The target was a CENP-V/GFA domain-containing protein from Alphaproteobacteria.

Target sequence: MTGTCLCGAVSVTIDAKPDFIHDCNCDLCRKSGGAWGYFSASQISTDGSTLSVMRTDKAEPAAEVHSCRSCSATTHFTMAKSFTDKHGPIDMVGVNMRLFSPMDLEGVEVRFPNGRDWSGDGAFEYRRPAITIGDDIGW

Starting nanobody, numbered sequentially along the chain: EVQLVESGGGLVQAGGSLGLSCSASGLDFSEYDMGWYRQAPGKQREFVARISNYGRLFYADTVKGRFTISRDNAKNTVYLQMNSLKPEDTAVYYCSSLGVVFMFYWGQGTLVTVSS

Computed backbone of the complex, before any changes:
């Protein structure tokens, strides 16, 4: 299945729906508009030119966030080289699931981590109950 | 709370083999990347091996061909089989888990001593 940015210049193709979507309320996620499905690099392909940036509000960011150069839509994140140089290789790409039609995502659970209040340590707490994408769910 | 408990460390002769295991609790194990790190006296902790939740394997160059990482999701356990051991493999070996927000959990470590 394929999701696109607003202008269509960048596309992200995934082999299958993610196991879940993280709709997090931390500053990165709120300000980028990203709601993430997580994938192995072998499960996705991207096409089109993106701008990547690292978040500036943390000393050791793990991810580079990509956006479309033409329309600014957030498309995906990749692992920051500085993080993997320190910790070894990590096989993870985050895809902004908002690039996909909700109809394509039917049956996927959306989880709502409270990233704003998360200490950086321990498991997430959730700010509200998870939902499942369907006919009568506005996500 | 997340707990990682290593076992299997000990004294072994150079050229020998040793198997480590790590039991995990307090997490949804199948959703985590699992790994091994080691720390020799006076050195920084270094990456040894990782197995992703998708089953992809990564090894430090210094251990490729000698060490094998594996996991058993039904037992919430990750393993490190170490063959052709060398004195420079002497270290405390730490089990790690890595979640989707790049948070590491660490075990207490198990000592491996390789004598010449």

All structures and binding effects described here were computed, and none was measured.

## Trial 1: Asn53Met

When Asn53Met was introduced into the starting nanobody, predicted binding improved greatly. Asn53, in CDR2, had made no consistent contact with the target, and methionine only grazed the target's Met92. A nonpolar side chain may suit that neighbor better, but so light a contact did not explain the size of the gain. This design became the parent.

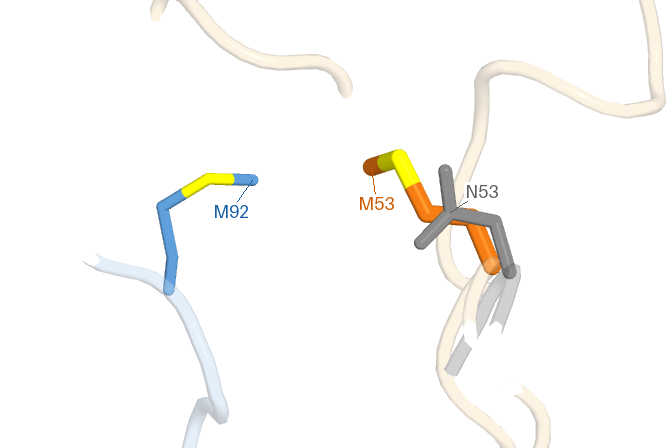
Asn53Met beside target Met92, with the old side chain in gray, the new one in orange and target residues in blue. These views use one predicted model apiece and draw its polar contacts as dashes; a bond that most other predictions lack is treated as absent in the text.

## Trial 2: Phe104Tyr + Tyr105Ser

Versus the parent, Phe104Tyr + Tyr105Ser was predicted to bind far worse. In CDR3, Tyr104 kept the phenylalanine's contacts with target Phe83 and His87. Tyr105 had rested on target Gly122 and hydrogen-bonded to the backbone of Gly122 and Ala123, whereas serine only brushed Gly122. Those losses offered one explanation, though the added hydroxyl at 104 could also have hurt. Neither change was kept.

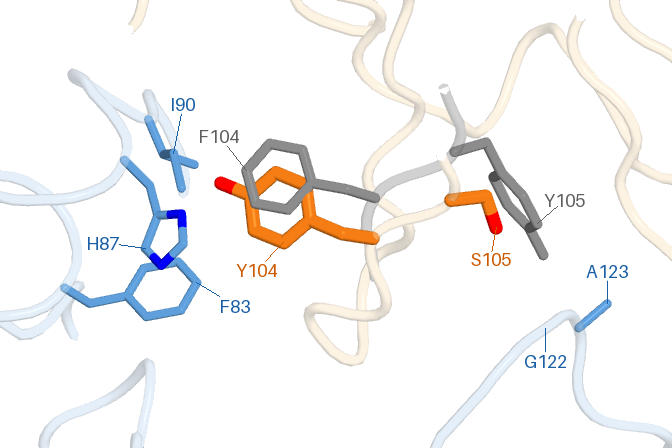
Phe104Tyr + Tyr105Ser with target Phe83, His87, Gly122 and Ala123.

## Trial 3: Leu98Met + Phe104Gly

The predicted affinity conferred by Leu98Met + Phe104Gly trailed the parent's by a wide margin. Met98 touched target Ile90, as leucine had. Glycine left no side chain to meet target Phe83 and His87, and neighboring CDR3 residues changed partners. Losing the ring and loosening the loop were plausible causes, but the two changes were not separated. Both were dropped.

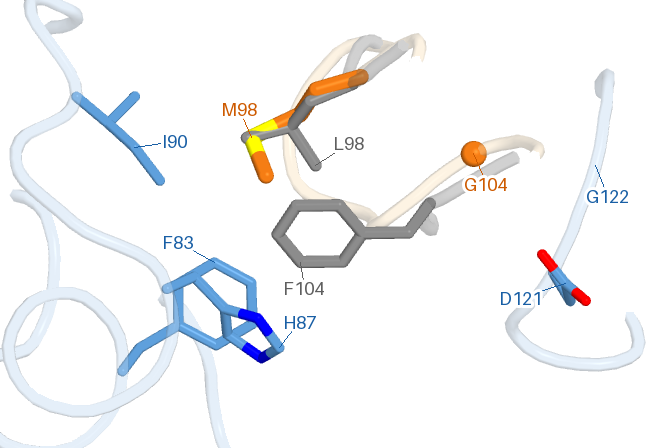
Leu98Met + Phe104Gly near target Phe83, His87, Ile90 and Asp121.

## Trial 4: Arg50Gln

Put simply, Arg50Gln made the modelled binder stick far less tightly. Arg50, in CDR2, had hydrogen-bonded to the backbone of target His87 and Pro89. With the shorter, neutral glutamine, no reliable bound arrangement emerged, so its contacts could not be read. The result suggested that arginine helped anchor the nanobody, and it stayed.

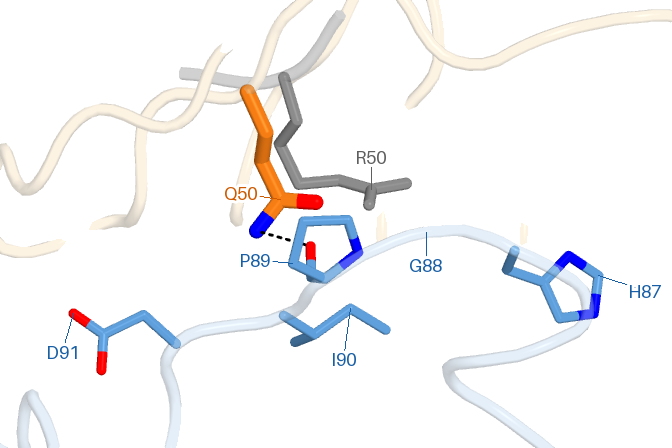
Arg50Gln beside the target loop from His87 to Asp91.

## Trial 5: Phe104Ser

When Phe104Ser was introduced into the parent, predicted binding weakened sharply. The small, polar serine made no lasting contact where phenylalanine had lain against target Phe83 and His87. As a lone change, it showed that this position mattered, probably because a ring could cover those two aromatic side chains. Phe104 was retained.

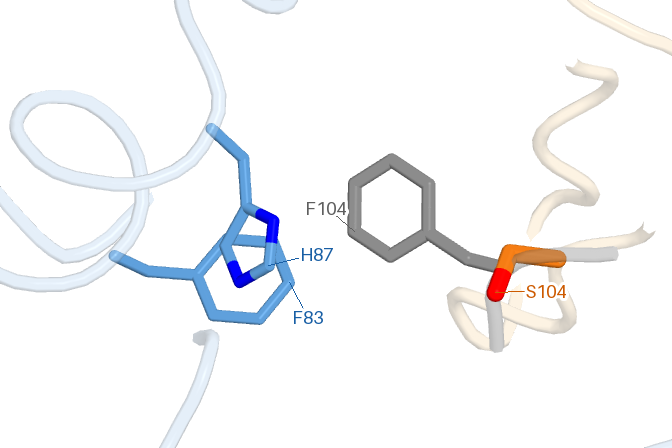
Phe104Ser with target Phe83 and His87.

## Trial 6: Arg50His

Versus the parent, Arg50His bound much worse in the prediction. Histidine kept the hydrogen bond to the backbone of target Pro89 and touched Ile90, but lost the bond to His87. It probably lacked the reach and multiple donors that let arginine engage two backbone sites at once. The change was discarded.

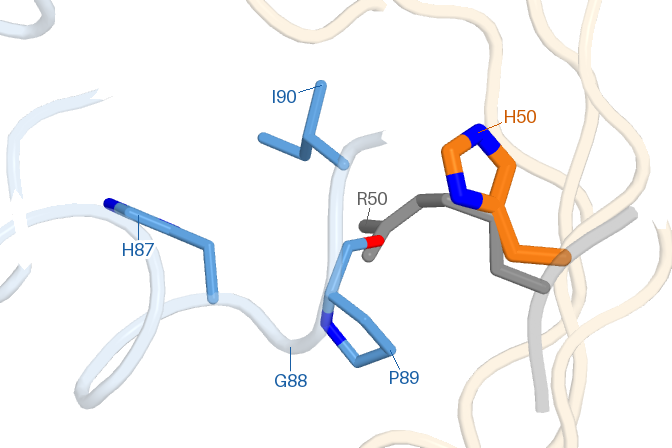
Arg50His with target His87, Gly88, Pro89 and Ile90.

## Trial 7: Tyr54Trp

The computed affinity conferred by Tyr54Trp exceeded that of the parent. Tyr54, in CDR2, had hydrogen-bonded to the backbone of target Tyr38 and Phe39 while touching Phe39 and Ser40. Tryptophan gave up those bonds but spread across Tyr38, Phe39, Ser40 and Met92. Broader coverage of this largely nonpolar patch apparently outweighed the loss. The variant became the new parent.

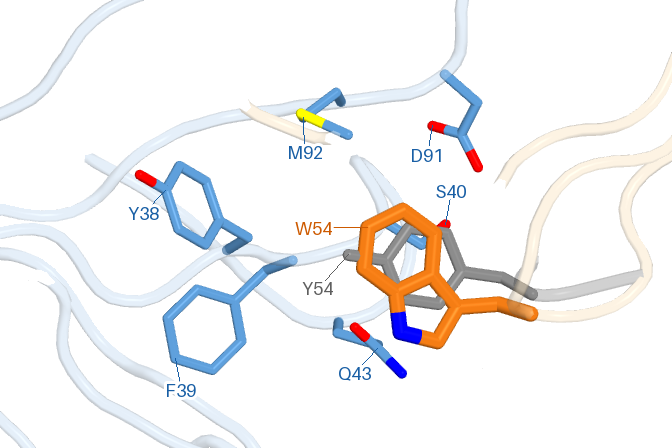
Tyr54Trp with target Tyr38, Phe39, Ser40 and Met92.

## Trial 8: Val101Met + Met103Glu

Put simply, Val101Met + Met103Glu was predicted to make the binder stick more tightly. Met101 kept valine's contacts with target Trp118 and Phe124 and also reached His22 and Pro113. Glu103 lay along target Trp118, Asp121 and Gly122, as methionine had, and added Phe124. Elsewhere, the backbone of binder Phe104 gained a hydrogen bond to target Asp121, and binder Val100 met target Phe20. A closer fit of CDR3 probably helped, though neither change could be credited alone. Both were carried forward.

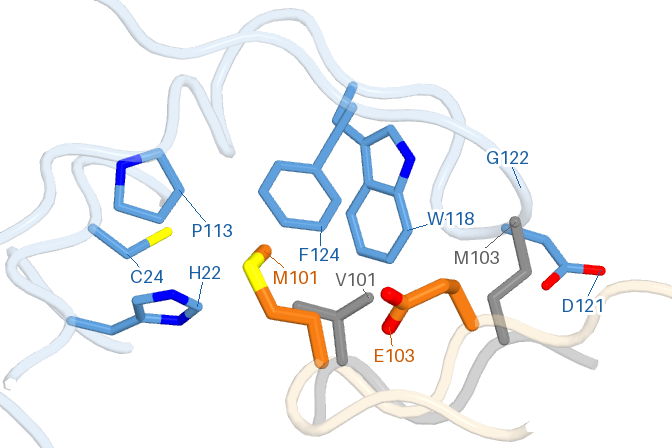
Val101Met + Met103Glu with target His22, Pro113, Trp118, Asp121, Gly122 and Phe124.

## Trial 9: Phe58Tyr

When Phe58Tyr was introduced into the parent, predicted binding was essentially unchanged. Either ring at this CDR2 position rested on target Pro89, Ile90 and Asp91, and the hydroxyl added no bond. The salt bridge from binder Arg56 to target Asp91 disappeared without evident cost. The parent kept Phe58.

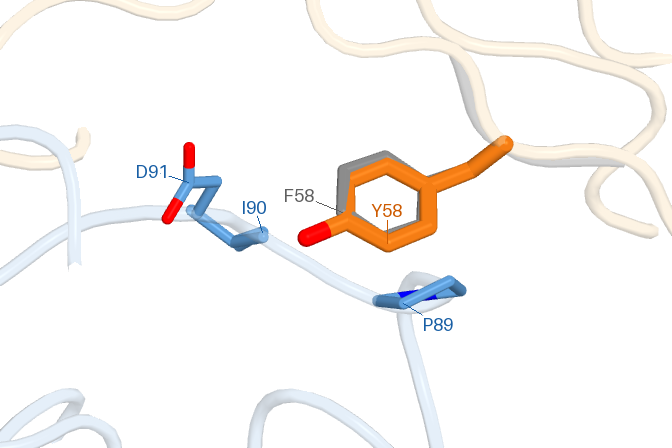
Phe58Tyr with target Pro89, Ile90 and Asp91.

## Trial 10: Arg56Gln + Phe58Asn

Versus the parent, Arg56Gln + Phe58Asn was predicted to bind about equally well. Gln56 still touched target Asp91 but could not form arginine's salt bridge. Asn58 met only target Pro89, losing the ring's contacts with Ile90 and Asp91. This part of CDR2 therefore seemed to contribute little, and the parent stood.

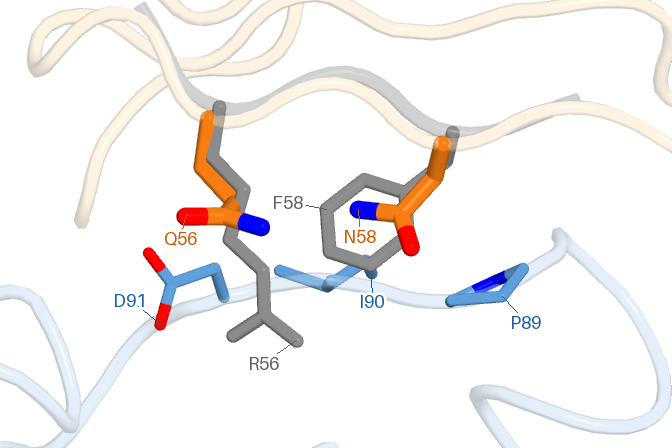
Arg56Gln + Phe58Asn with target Pro89, Ile90 and Asp91.

## Trial 11: Phe102Trp

The modelled affinity conferred by Phe102Trp roughly equalled the parent's. Phe102, in CDR3, had sat among target Ala62, Phe77, Met79, Phe83 and Met92. Tryptophan kept all but Phe83, while nearby binder residues lost contacts with target Asp121 and Ala123. The hydrophobic site seemed to accept extra bulk without rewarding it, and Phe102 stayed.

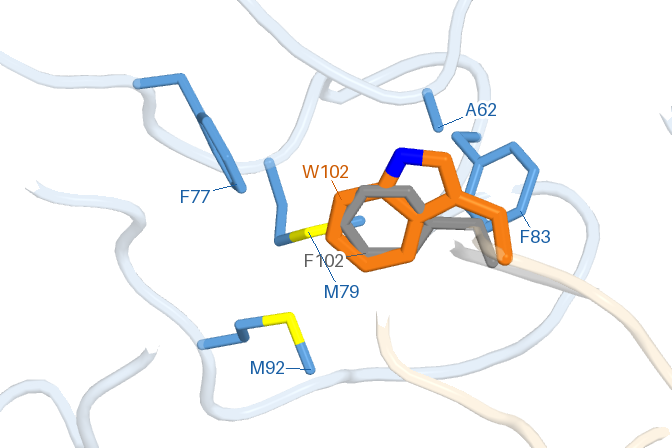
Phe102Trp among target Ala62, Phe77, Met79, Phe83 and Met92.

## Trial 12: Tyr105Phe

Put simply, Tyr105Phe left the binder sticking about as tightly as before in the model. The ring still lay against target Gly122 and Ala123, but the hydrogen bond to the Ala123 backbone was gone. That bond appeared dispensable, so any harm from serine here in trial 2 more likely came from losing the ring. Tyr105 remained.

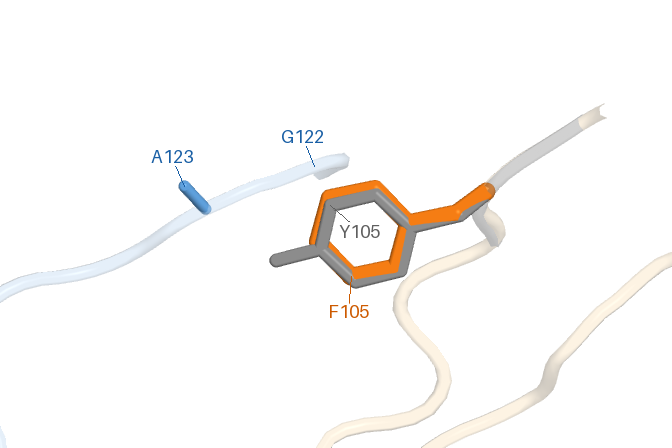
Tyr105Phe with target Gly122 and Ala123.

## Trial 13: Asp33Tyr

When Asp33Tyr was introduced into the parent, computed binding hardly changed. Asp33, in CDR1, had only skimmed target Ile90. Tyrosine contacted Ile90 and Met92 and hydrogen-bonded to Asp91 and the Met92 backbone. However, binder Arg50 and Phe58 lost touch with target Ile90, and binder Phe47 with target His87, so new contacts may simply have displaced old ones. The change was not adopted.

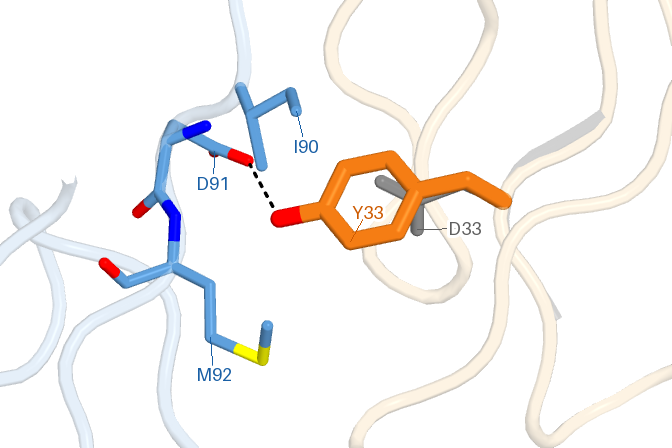
Asp33Tyr with target Ile90, Asp91 and Met92.

## Trial 14: Phe102Met

Versus the parent, Phe102Met was expected to bind about as well. Methionine retained target Ala62, Met79, Phe83 and Met92, missing only Phe77. A flexible nonpolar chain apparently served as well as a ring at this site. The parent was unchanged.

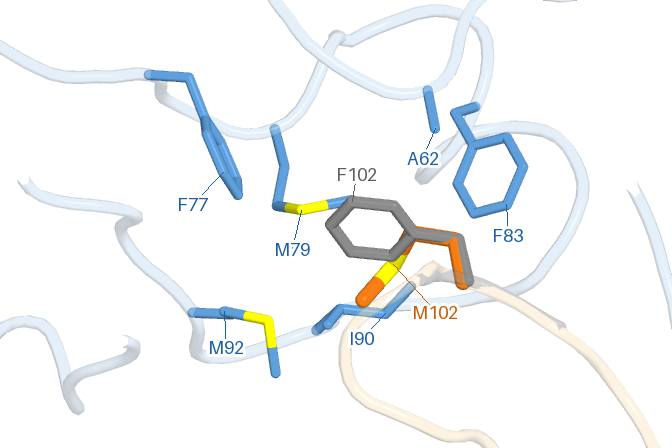
Phe102Met among target Ala62, Phe77, Met79, Phe83 and Met92.

## Trial 15: Phe102Thr

The predicted affinity conferred by Phe102Thr about matched the parent's. The small threonine touched only target Ala62 and Phe83, giving up Phe77, Met79 and Met92. The contacts did not explain why this cost so little. Together with the tryptophan and methionine results, it suggested that position 102 was tolerant despite its many neighbors. Phe102 was kept.

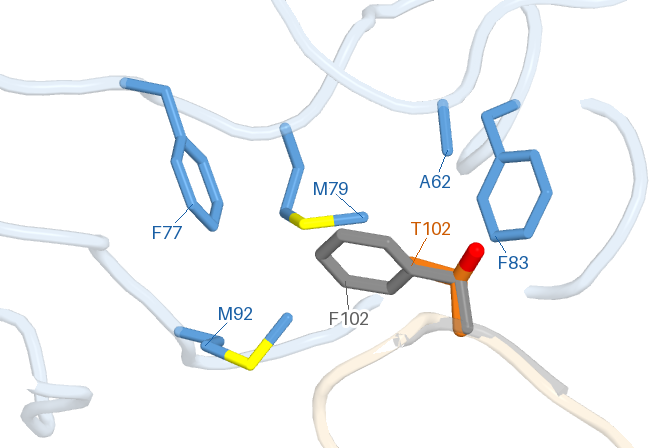
Phe102Thr among target Ala62, Phe77, Met79, Phe83 and Met92.

## Trial 16: Arg50Glu

Put simply, Arg50Glu was predicted to loosen the binder's hold greatly. Arginine's bonds to the backbone of target His87 and Pro89 vanished, as did its contact with Ile90. The nanobody shifted on the target, and Glu50 formed a salt bridge with target Arg111. A carboxylate cannot donate hydrogen bonds to backbone carbonyls, which likely cost the original anchor. Arg50 stayed.

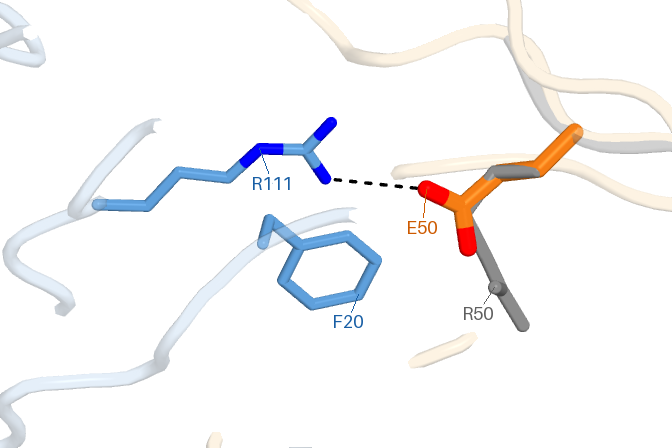
Arg50Glu with target Phe20 and Arg111, with the old binder laid onto the new pose.

## Trial 17: Arg50Tyr + Val100Leu

When Arg50Tyr + Val100Leu was introduced into the parent, predicted binding fell steeply. Tyr50 touched target Ile90 and hydrogen-bonded to the Asp91 backbone, but lost arginine's bonds to His87 and Pro89. Leu100, in CDR3, kept valine's contacts with target Phe20, Tyr38 and Met92 and added His22. The earlier results at position 50 made losing arginine the likelier cause, although leucine was never tested alone. Neither change was kept.

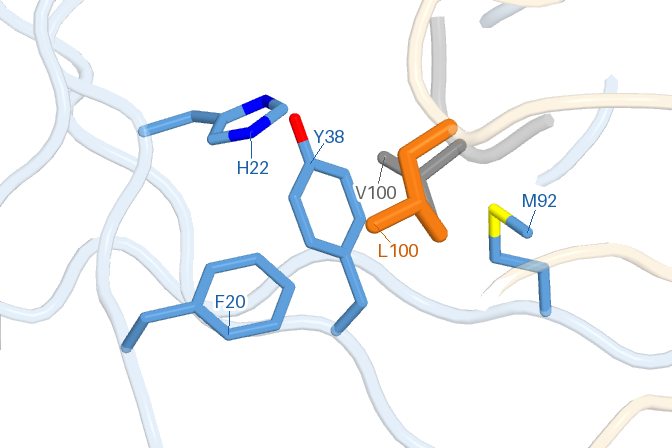
Val100Leu with target Phe20, His22, Tyr38 and Met92.

## Final design

The best design came from trial 8 and carried Asn53Met + Tyr54Trp + Val101Met + Met103Glu. It was predicted to bind far better than the starting nanobody, with a confidently modelled interface.

Final sequence: EVQLVESGGGLVQAGGSLGLSCSASGLDFSEYDMGWYRQAPGKQREFVARISMWGRLFYADTVKGRFTISRDNAKNTVYLQMNSLKPEDTAVYYCSSLGVMFEFYWGQGTLVTVSS

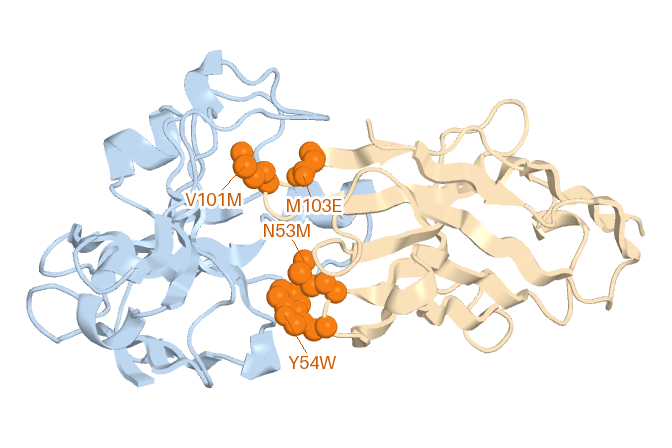
The final complex, with the target in pale blue, the binder in pale orange and side chains that differ from the start as orange spheres.

## What the target wanted

The predictions favored two anchors on the binder: Arg50, bonding to the backbone of target His87 and Pro89, and Phe104, against target His87. They also favored methionine at 53, tryptophan at 54 over the target's Tyr38 to Ser40 stretch and Met92, and Met101 paired with Glu103 around target Trp118 and Phe124. At 105, either aromatic ring tested served beside target Gly122 and Ala123.

Binder positions 33, 56, 58 and 102 accepted the changes tried, without predicted gain. The things to avoid were replacing Arg50, shrinking Phe104 and, less certainly, removing the ring at 105. Added contacts alone did not ensure better predicted binding, especially when they came at the expense of an anchor.